# Antibody mutations against a bacterial B box-type domain-containing protein

Target: MFCRFHPDREAHIHCQKMGYYYCQECLDNCQACTDPCAYCKFRQGCVIWELCRKEAKRRCQEQRQAKNC

Starting antibody Fv, numbered sequentially along each chain: VH: QVQLVQSGAEVKKPGSSVKVSCKASGGSSSDLDISWVRQAPGQGLEWMGWIVSVVRRTNYAQKFQGRVIITADESSNTAYMELNSLKSEDTAVYYCAKAVAPPVRDSGGGYYSVLAIWGQGTMVTVSS VL: DIVLTQTPLSLPVSLGDQASISCRSSQSLLDSYGNTNLHWYLQKPGQSPKLLIYKVSNRLSGVPDRFSGSGSGTDFTLKISRVEAEDLGVYFCSQELRGARETFGAGTKLELK

A model of the two together, with the target as the first chain:
Amino acid sequence: MFCRFHPDREAHIHCQKMGYYYCQECLDNCQACTDPCAYCKFRQGCVIWELCRKEAKRRCQEQRQAKNC
Amino acid sequence: QVQLVQSGAEVKKPGSSVKVSCKASGGSSSDLDISWVRQAPGQGLEWMGWIVSVVRRTNYAQKFQGRVIITADESSNTAYMELNSLKSEDTAVYYCAKAVAPPVRDSGGGYYSVLAIWGQGTMVTVSS
Amino acid sequence: DIVLTQTPLSLPVSLGDQASISCRSSQSLLDSYGNTNLHWYLQKPGQSPKLLIYKVSNRLSGVPDRFSGSGSGTDFTLKISRVEAEDLGVYFCSQELRGARETFGAGTKLELK
């Protein structure tokens, strides 16, 4: 499988909700949870959420504030 | 139900640029995850690129790299596609499209990222 | 790059006929979770494409059951059991195996004889 954001790289980090794969760089930069405001039934056991939940929550708050302007 | 409404048709000269807007409205999804696809008259569909606004990522097809700029304005819930250095071969209908997850009851338990919502299209004509 | 080859490019029919459209992929579309990322769209004249079937065989809500998809690996088929006037147009297969970089078949025009 290939990375969503780097299509020429093989990738093994999987977002079960969205069906995309990501390389290690995308995980390290916390760019693999791309709908952070929405419900996700896979959060328990999700390596992306486990490692990136603080950044995902920050992005959700930032997105909500932008739309309220 | 999410709807995508695009700006109106444009007539352009070779060498100029065009910027097409795509406003997302309605529905429960608030993210600007927008793909751009074009269709020349009598031809098939050609993917140009996408934006994932929440993580500020864009990706362009190699054919358009250096000529296309895809942006988003989250406050107006609008994505834009700008194509520079226009040629007559760029005459096409330009579509924006948005992926939505299909119903969860399908097998595998995951949502699928498939382009289910399409704008009405924007005709761009490049002629001298 | 993954190439999708559709056959036929033009399919003349009478209303009520069965129709069968083939899509062949240059590579297997099976992912590591057992999903096959092949989709079917219909574009009616003057309209944007509309999704009919996702992941080979799953009809989108509101798509009539006369539409069915089948296939595996590299060889896929869309069937219409009884063609109606509203089914006329161009059918595209698409795939998104590599990071949502979609590619499309050239299309099959379903048209009246």

All structures and outcomes here are computed predictions, and real binding may differ.

## Heavy-chain R56→H/R57→Y

Suppose these CDR-H2 mutations were present. Would the antibody become a poorer binder?

Yes, a poorer one, as predicted. Heavy-chain R57 lies against target F5 and hydrogen-bonds to target Q31, while heavy-chain R56 grazes target E62. The candidate cannot be placed reliably, perhaps because rings lack arginine's reach and charge.

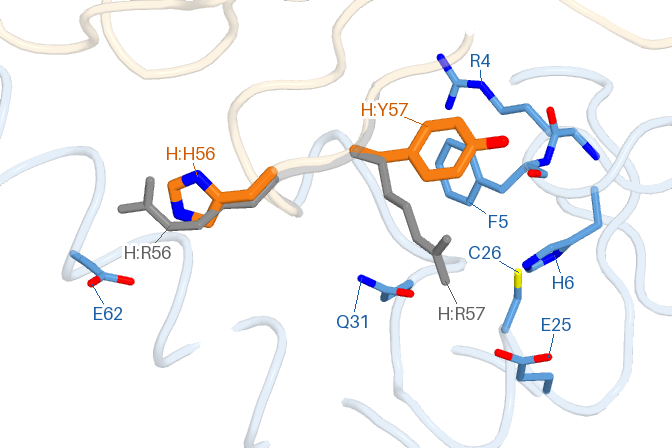
Heavy-chain R56→H/R57→Y near target F5, Q31 and E62, with old side chains gray, new ones orange and target residues blue. These views use one predicted model apiece and draw its polar contacts as dashes; some don't hold up in repeat predictions, and the text doesn't count them.

## Heavy-chain D31→K/V52→M, light-chain S32→F/L97→E

How would you characterise the outcome?

Binding is predicted to be impaired, with no dependable pose. Lysine removes the like-charge pairing of heavy-chain D31 with target D35, but methionine may crowd heavy-chain V52's place against target F5 and T34. Both original light-chain residues only brush target M1.

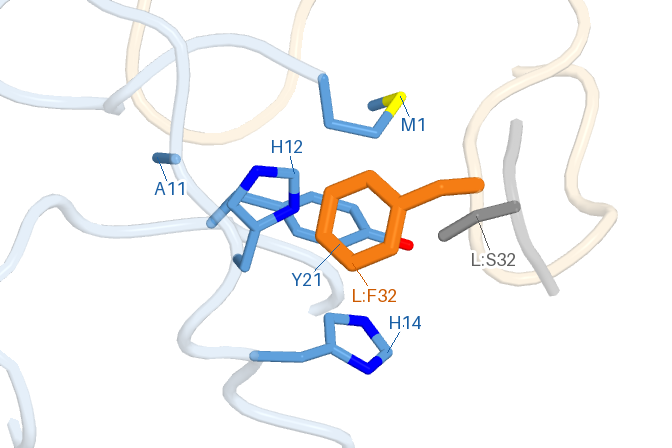
Light-chain S32→F near target M1 and Y21.

## Heavy-chain D33→E/V54→P, light-chain L97→N/G99→P

What is the predicted effect on binding?

Negative. Heavy-chain D33 forms a salt bridge with target R4, and heavy-chain V54 rests on target T34, P36 and R59. The candidate's placement is uncertain; the prolines may distort CDR-H2 and CDR-L3.

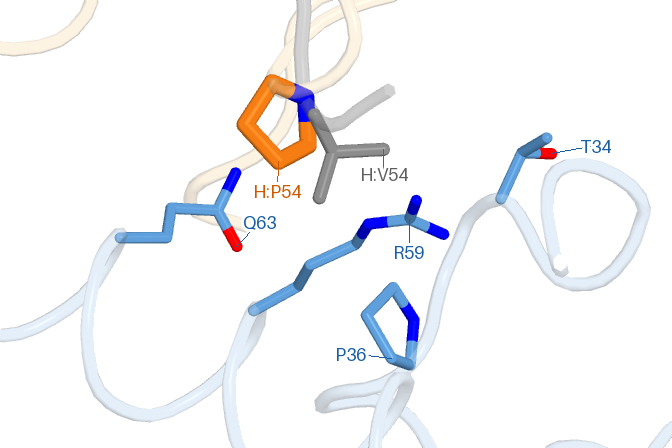
Heavy-chain V54→P near target T34, P36 and R59.

## Heavy-chain D31→Y/V52→N/Y111→G, light-chain D31→N

Would these mutations make a poorer binder?

Yes, the prediction is poorer, and no clear pose emerges. Polar asparagine may suit target F5 less well than heavy-chain V52 does. Light-chain D31, which touches target M1, also changes, as does heavy-chain Y111, which has no stable contact.

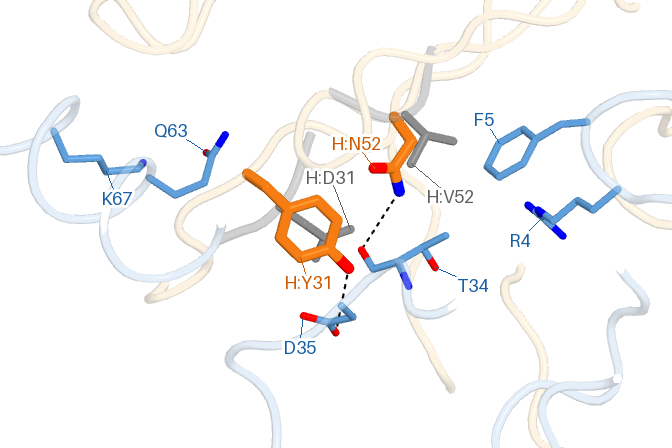
Heavy-chain D31→Y/V52→N near target F5, T34 and D35.

## Heavy-chain R57→S/G109→E/S113→T, light-chain L97→F

How is this candidate's binding best described?

As impaired, in the prediction. Its pose is unresolved, but serine seems too short to replace heavy-chain R57 against target F5 and Q31. Heavy-chain S113, which meets target Y20, changes too, so the cause is uncertain.

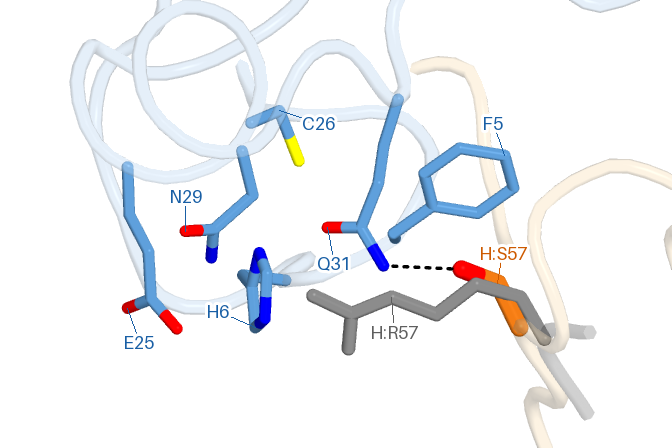
Heavy-chain R57→S near target F5 and Q31.

## Heavy-chain S30→N/S113→G

What do these mutations do to predicted binding?

Their effect is positive, and this candidate becomes the baseline. In CDR-H1, heavy-chain S30 touches target K67 and bonds to it through the backbone; asparagine instead lies against target D35. In CDR-H3, glycine keeps only slight contact with target Y20. The polar amide may suit D35, though the contacts do not clearly explain the gain.

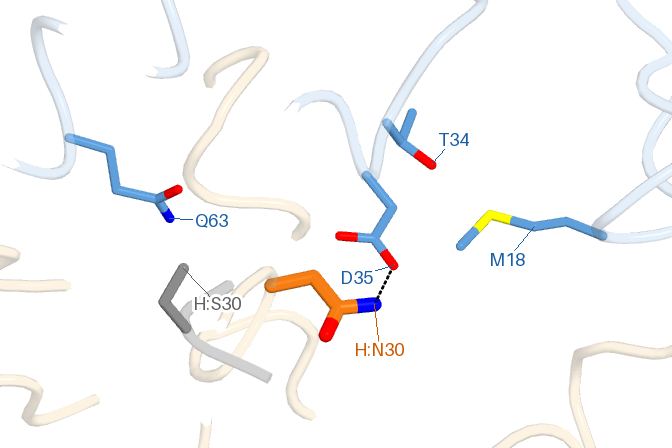
Heavy-chain S30→N near target T34 and D35.

## Light-chain R98→K/G99→H

Suppose CDR-L3 carried this pair. Would binding be poorer?

Yes, it is expected to be. Light-chain R98 lies against target F2 and P7 and hydrogen-bonds to P7's backbone, while light-chain G99 has no lasting contact. No trustworthy pose results. Lysine keeps the charge but lacks arginine's flat, hydrogen-bonding tip, which may matter here.

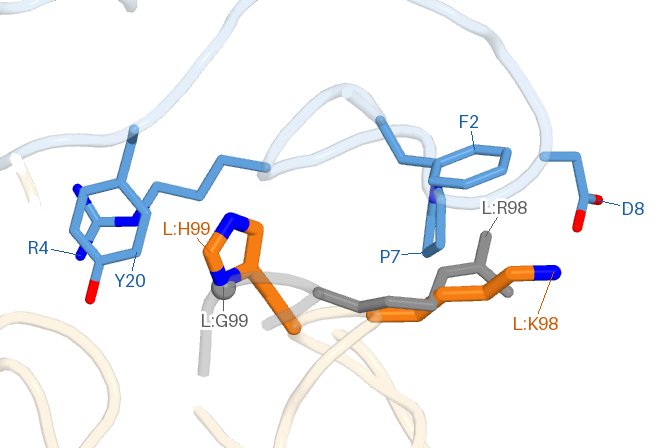
Light-chain R98→K/G99→H near target F2, R4, P7 and Y20.

## Heavy-chain D31→Y/V52→N/S107→G/G113→S

How would you characterise this combination?

Predicted binding is greatly impaired, and the placement is unclear. Heavy-chain D31, S107 and G113 touch the target only lightly. Heavy-chain V52 sits firmly on target F5 and T34, making its loss a plausible cause, although heavy-chain D31→Y again accompanies it.

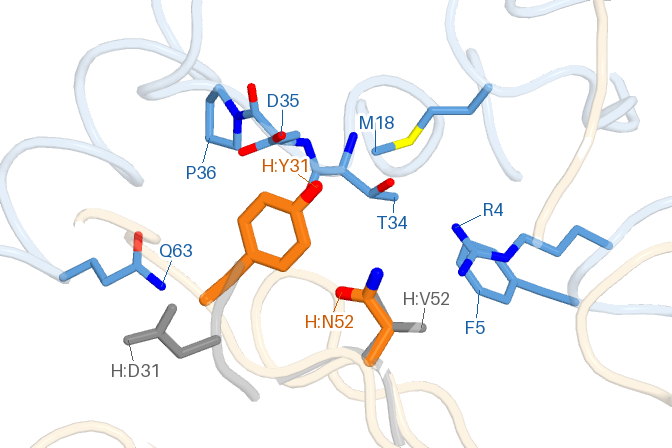
Heavy-chain D31→Y/V52→N near target F5, T34 and D35.

## Heavy-chain D31→E, light-chain R98→K

What is the expected effect?

Negative. Both mutations preserve charge, yet the candidate has no reliable pose. Heavy-chain D31 only skims target K67, so suspicion falls more on losing light-chain R98's fit against target F2 and P7.

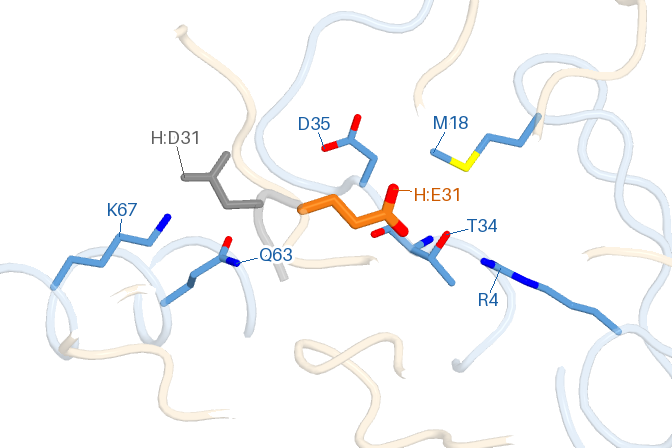
Heavy-chain D31→E near target D35 and K67.

## Heavy-chain N30→R/G113→I, light-chain R98→M/A100→W

Would the antibody bind more poorly with these mutations?

Yes, much more poorly by prediction, with its position undetermined. Heavy-chain N30 is replaced beside target D35, and methionine cannot supply light-chain R98's side-chain hydrogen bonding. Isoleucine and tryptophan may also crowd target Y20, which their small predecessors just reach.

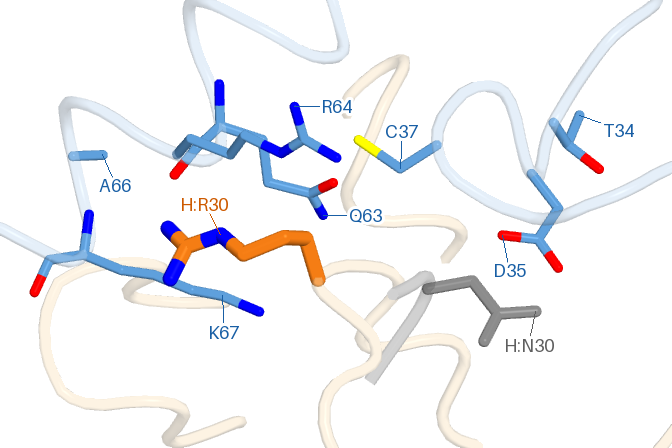
Heavy-chain N30→R near target D35 and K67.

## Heavy-chain D31→E/G113→S, light-chain Y33→I/G99→H

How would you describe the binding outcome?

Predicted binding is greatly improved, making this the new baseline. Heavy-chain E31, longer than aspartate, forms a salt bridge with target K67. Restored heavy-chain S113 lies against target Y20 and bonds to it through the backbone. Light-chain I33 keeps tyrosine's contact with target Y21 and adds M1, while light-chain H99 reaches target R4 and Y20, where glycine had no steady contact.

Elsewhere, heavy-chain W50, N59 and E74 gain contacts with target R4, F5 and Q63, respectively. No single mutation can take the credit. However, heavy-chain E31 and light-chain H99 each fared worse alongside light-chain R98→K, which suggests that lysine was the problem.

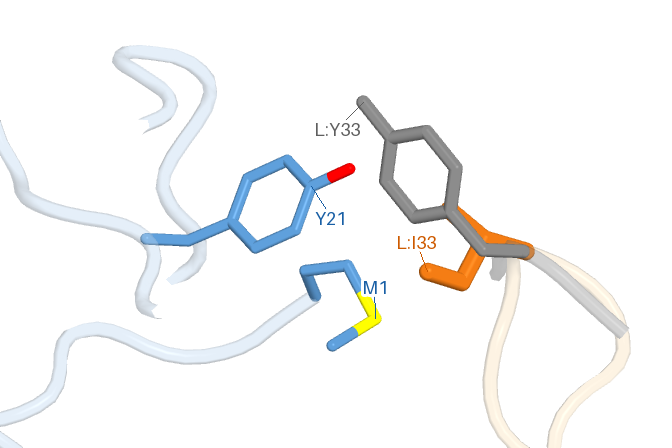
Light-chain Y33→I near target M1 and Y21.

## Heavy-chain W50→Q/R57→L/Y111→W, light-chain S32→K

What is the modelled effect on binding?

Negative, and strongly so. Heavy-chain Q50 loses tryptophan's contact with target F5 and only grazes R4. Heavy-chain L57 still touches target F5 and Q31 but loses arginine's salt bridge to E25 and hydrogen bond to Q31. Light-chain K32 touches target M1 without serine's bond to its backbone.

Heavy-chain position 111 stays marginal, and framework hydrogen bonds to target Q63 and K67 disappear. Nonpolar contact alone seems insufficient at heavy-chain position 57.

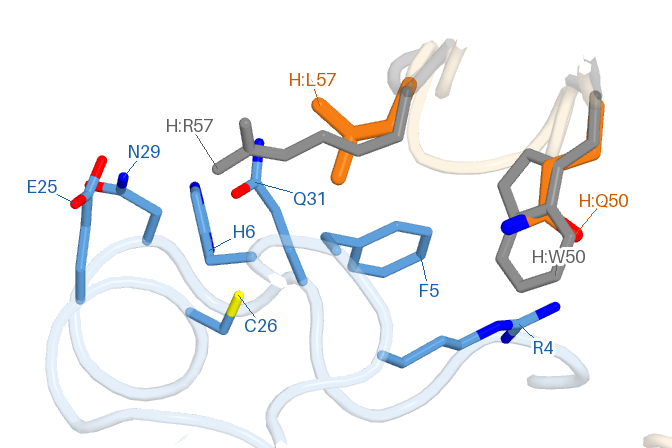
Heavy-chain W50→Q/R57→L near target R4, F5, E25 and Q31.

## Heavy-chain A99→F, light-chain R98→Y

Suppose both aromatic residues were present. Would this be a poorer binder?

Yes, a far poorer one is predicted, without a credible pose. Tyrosine cannot reproduce light-chain R98's salt bridge with target D8. Heavy-chain A99 has no steady target contact, but phenylalanine might disturb the base of CDR-H3.

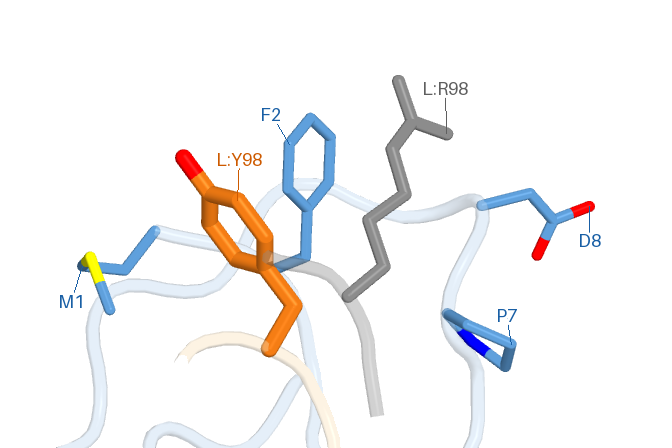
Light-chain R98→Y near target F2, P7 and D8.

## Heavy-chain S29→G/N30→M/G110→Q, light-chain I33→L

How would you characterise this candidate?

Its modelled binding is impaired. Heavy-chain G29 keeps the backbone bond to target Q63 but loses serine's hydrogen bond to D35 and contact with C37. Heavy-chain M30 adds target M18 to its D35 contact, heavy-chain Q110 remains peripheral, and light-chain L33 keeps isoleucine's partners. Heavy-chain E74 also fits less closely against target Q63. The missing serine hydroxyl may outweigh the added nonpolar contact.

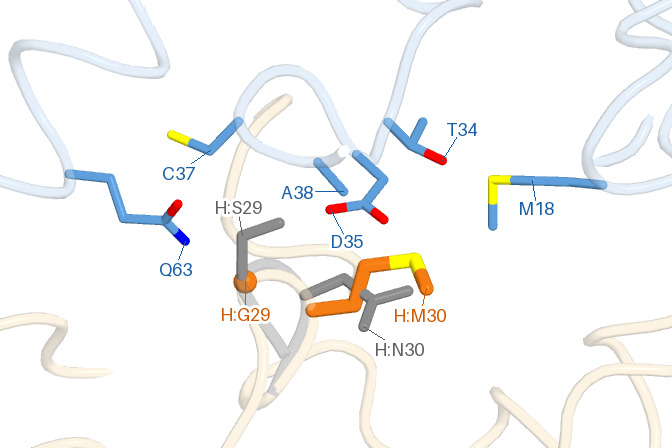
Heavy-chain S29→G/N30→M near target M18, D35 and C37.

## Light-chain D31→M/H99→L

What is the effect on predicted binding?

Negative, by a wide margin. Light-chain M31 still touches target M1, and light-chain L99 still meets target R4 and Y20. CDR-H1 contacts shift: heavy-chain S29 loses target C37 and Q63, heavy-chain N30 trades target D35 for Q63, and heavy-chain E31 gains bonds to target R4 and T34. These changes do not readily explain so large a drop, though both light-chain sites may prefer polar residues.

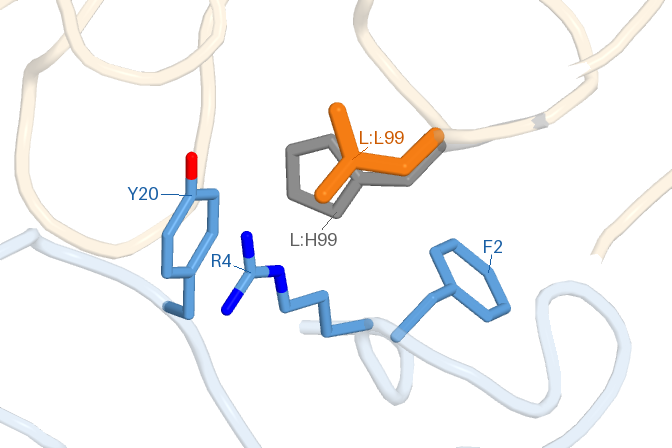
Light-chain H99→L near target R4 and Y20.

## What the target wants from a binder

The best design carries heavy-chain S30→N/D31→E and light-chain Y33→I/G99→H. It is predicted to bind far better than the starting antibody, with moderate confidence in its interface.

Final sequence: VH: QVQLVQSGAEVKKPGSSVKVSCKASGGSSNELDISWVRQAPGQGLEWMGWIVSVVRRTNYAQKFQGRVIITADESSNTAYMELNSLKSEDTAVYYCAKAVAPPVRDSGGGYYSVLAIWGQGTMVTVSS VL: DIVLTQTPLSLPVSLGDQASISCRSSQSLLDSIGNTNLHWYLQKPGQSPKLLIYKVSNRLSGVPDRFSGSGSGTDFTLKISRVEAEDLGVYFCSQELRHARETFGAGTKLELK

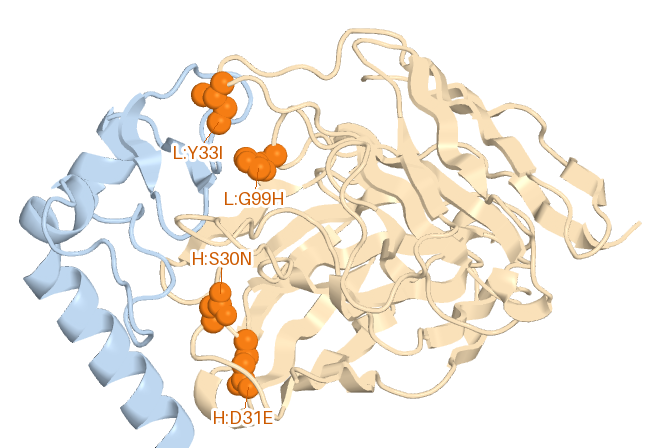
The final complex, with the target pale blue, the binder pale orange and mutated side chains as orange spheres.

The predictions favor a nonpolar patch of heavy-chain W50, V52, V54 and V55 over target F5, T34 and P36. They also favor arginines that combine close contact with charge pairing: heavy-chain R57 at target F5, Q31 and E25, and light-chain R98 at target F2, P7 and D8. Heavy-chain R56 and light-chain R101 add salt bridges to target E62 and D8.

In CDR-H1, the favored residues are small, polar S29 and N30 beside target D35, with acidic E31 reaching target K67. Heavy-chain Y112 and S113 and light-chain H99 surround target Y20. Hydrophobic light-chain I33 covers target M1 and Y21, with polar light-chain D31 and S32 beside M1.

Although mutations were never tried singly, the predictions argue against replacing heavy-chain R57, heavy-chain V52 or light-chain R98, even with lysine in the last case. They also discourage trading polar contacts for merely hydrophobic ones.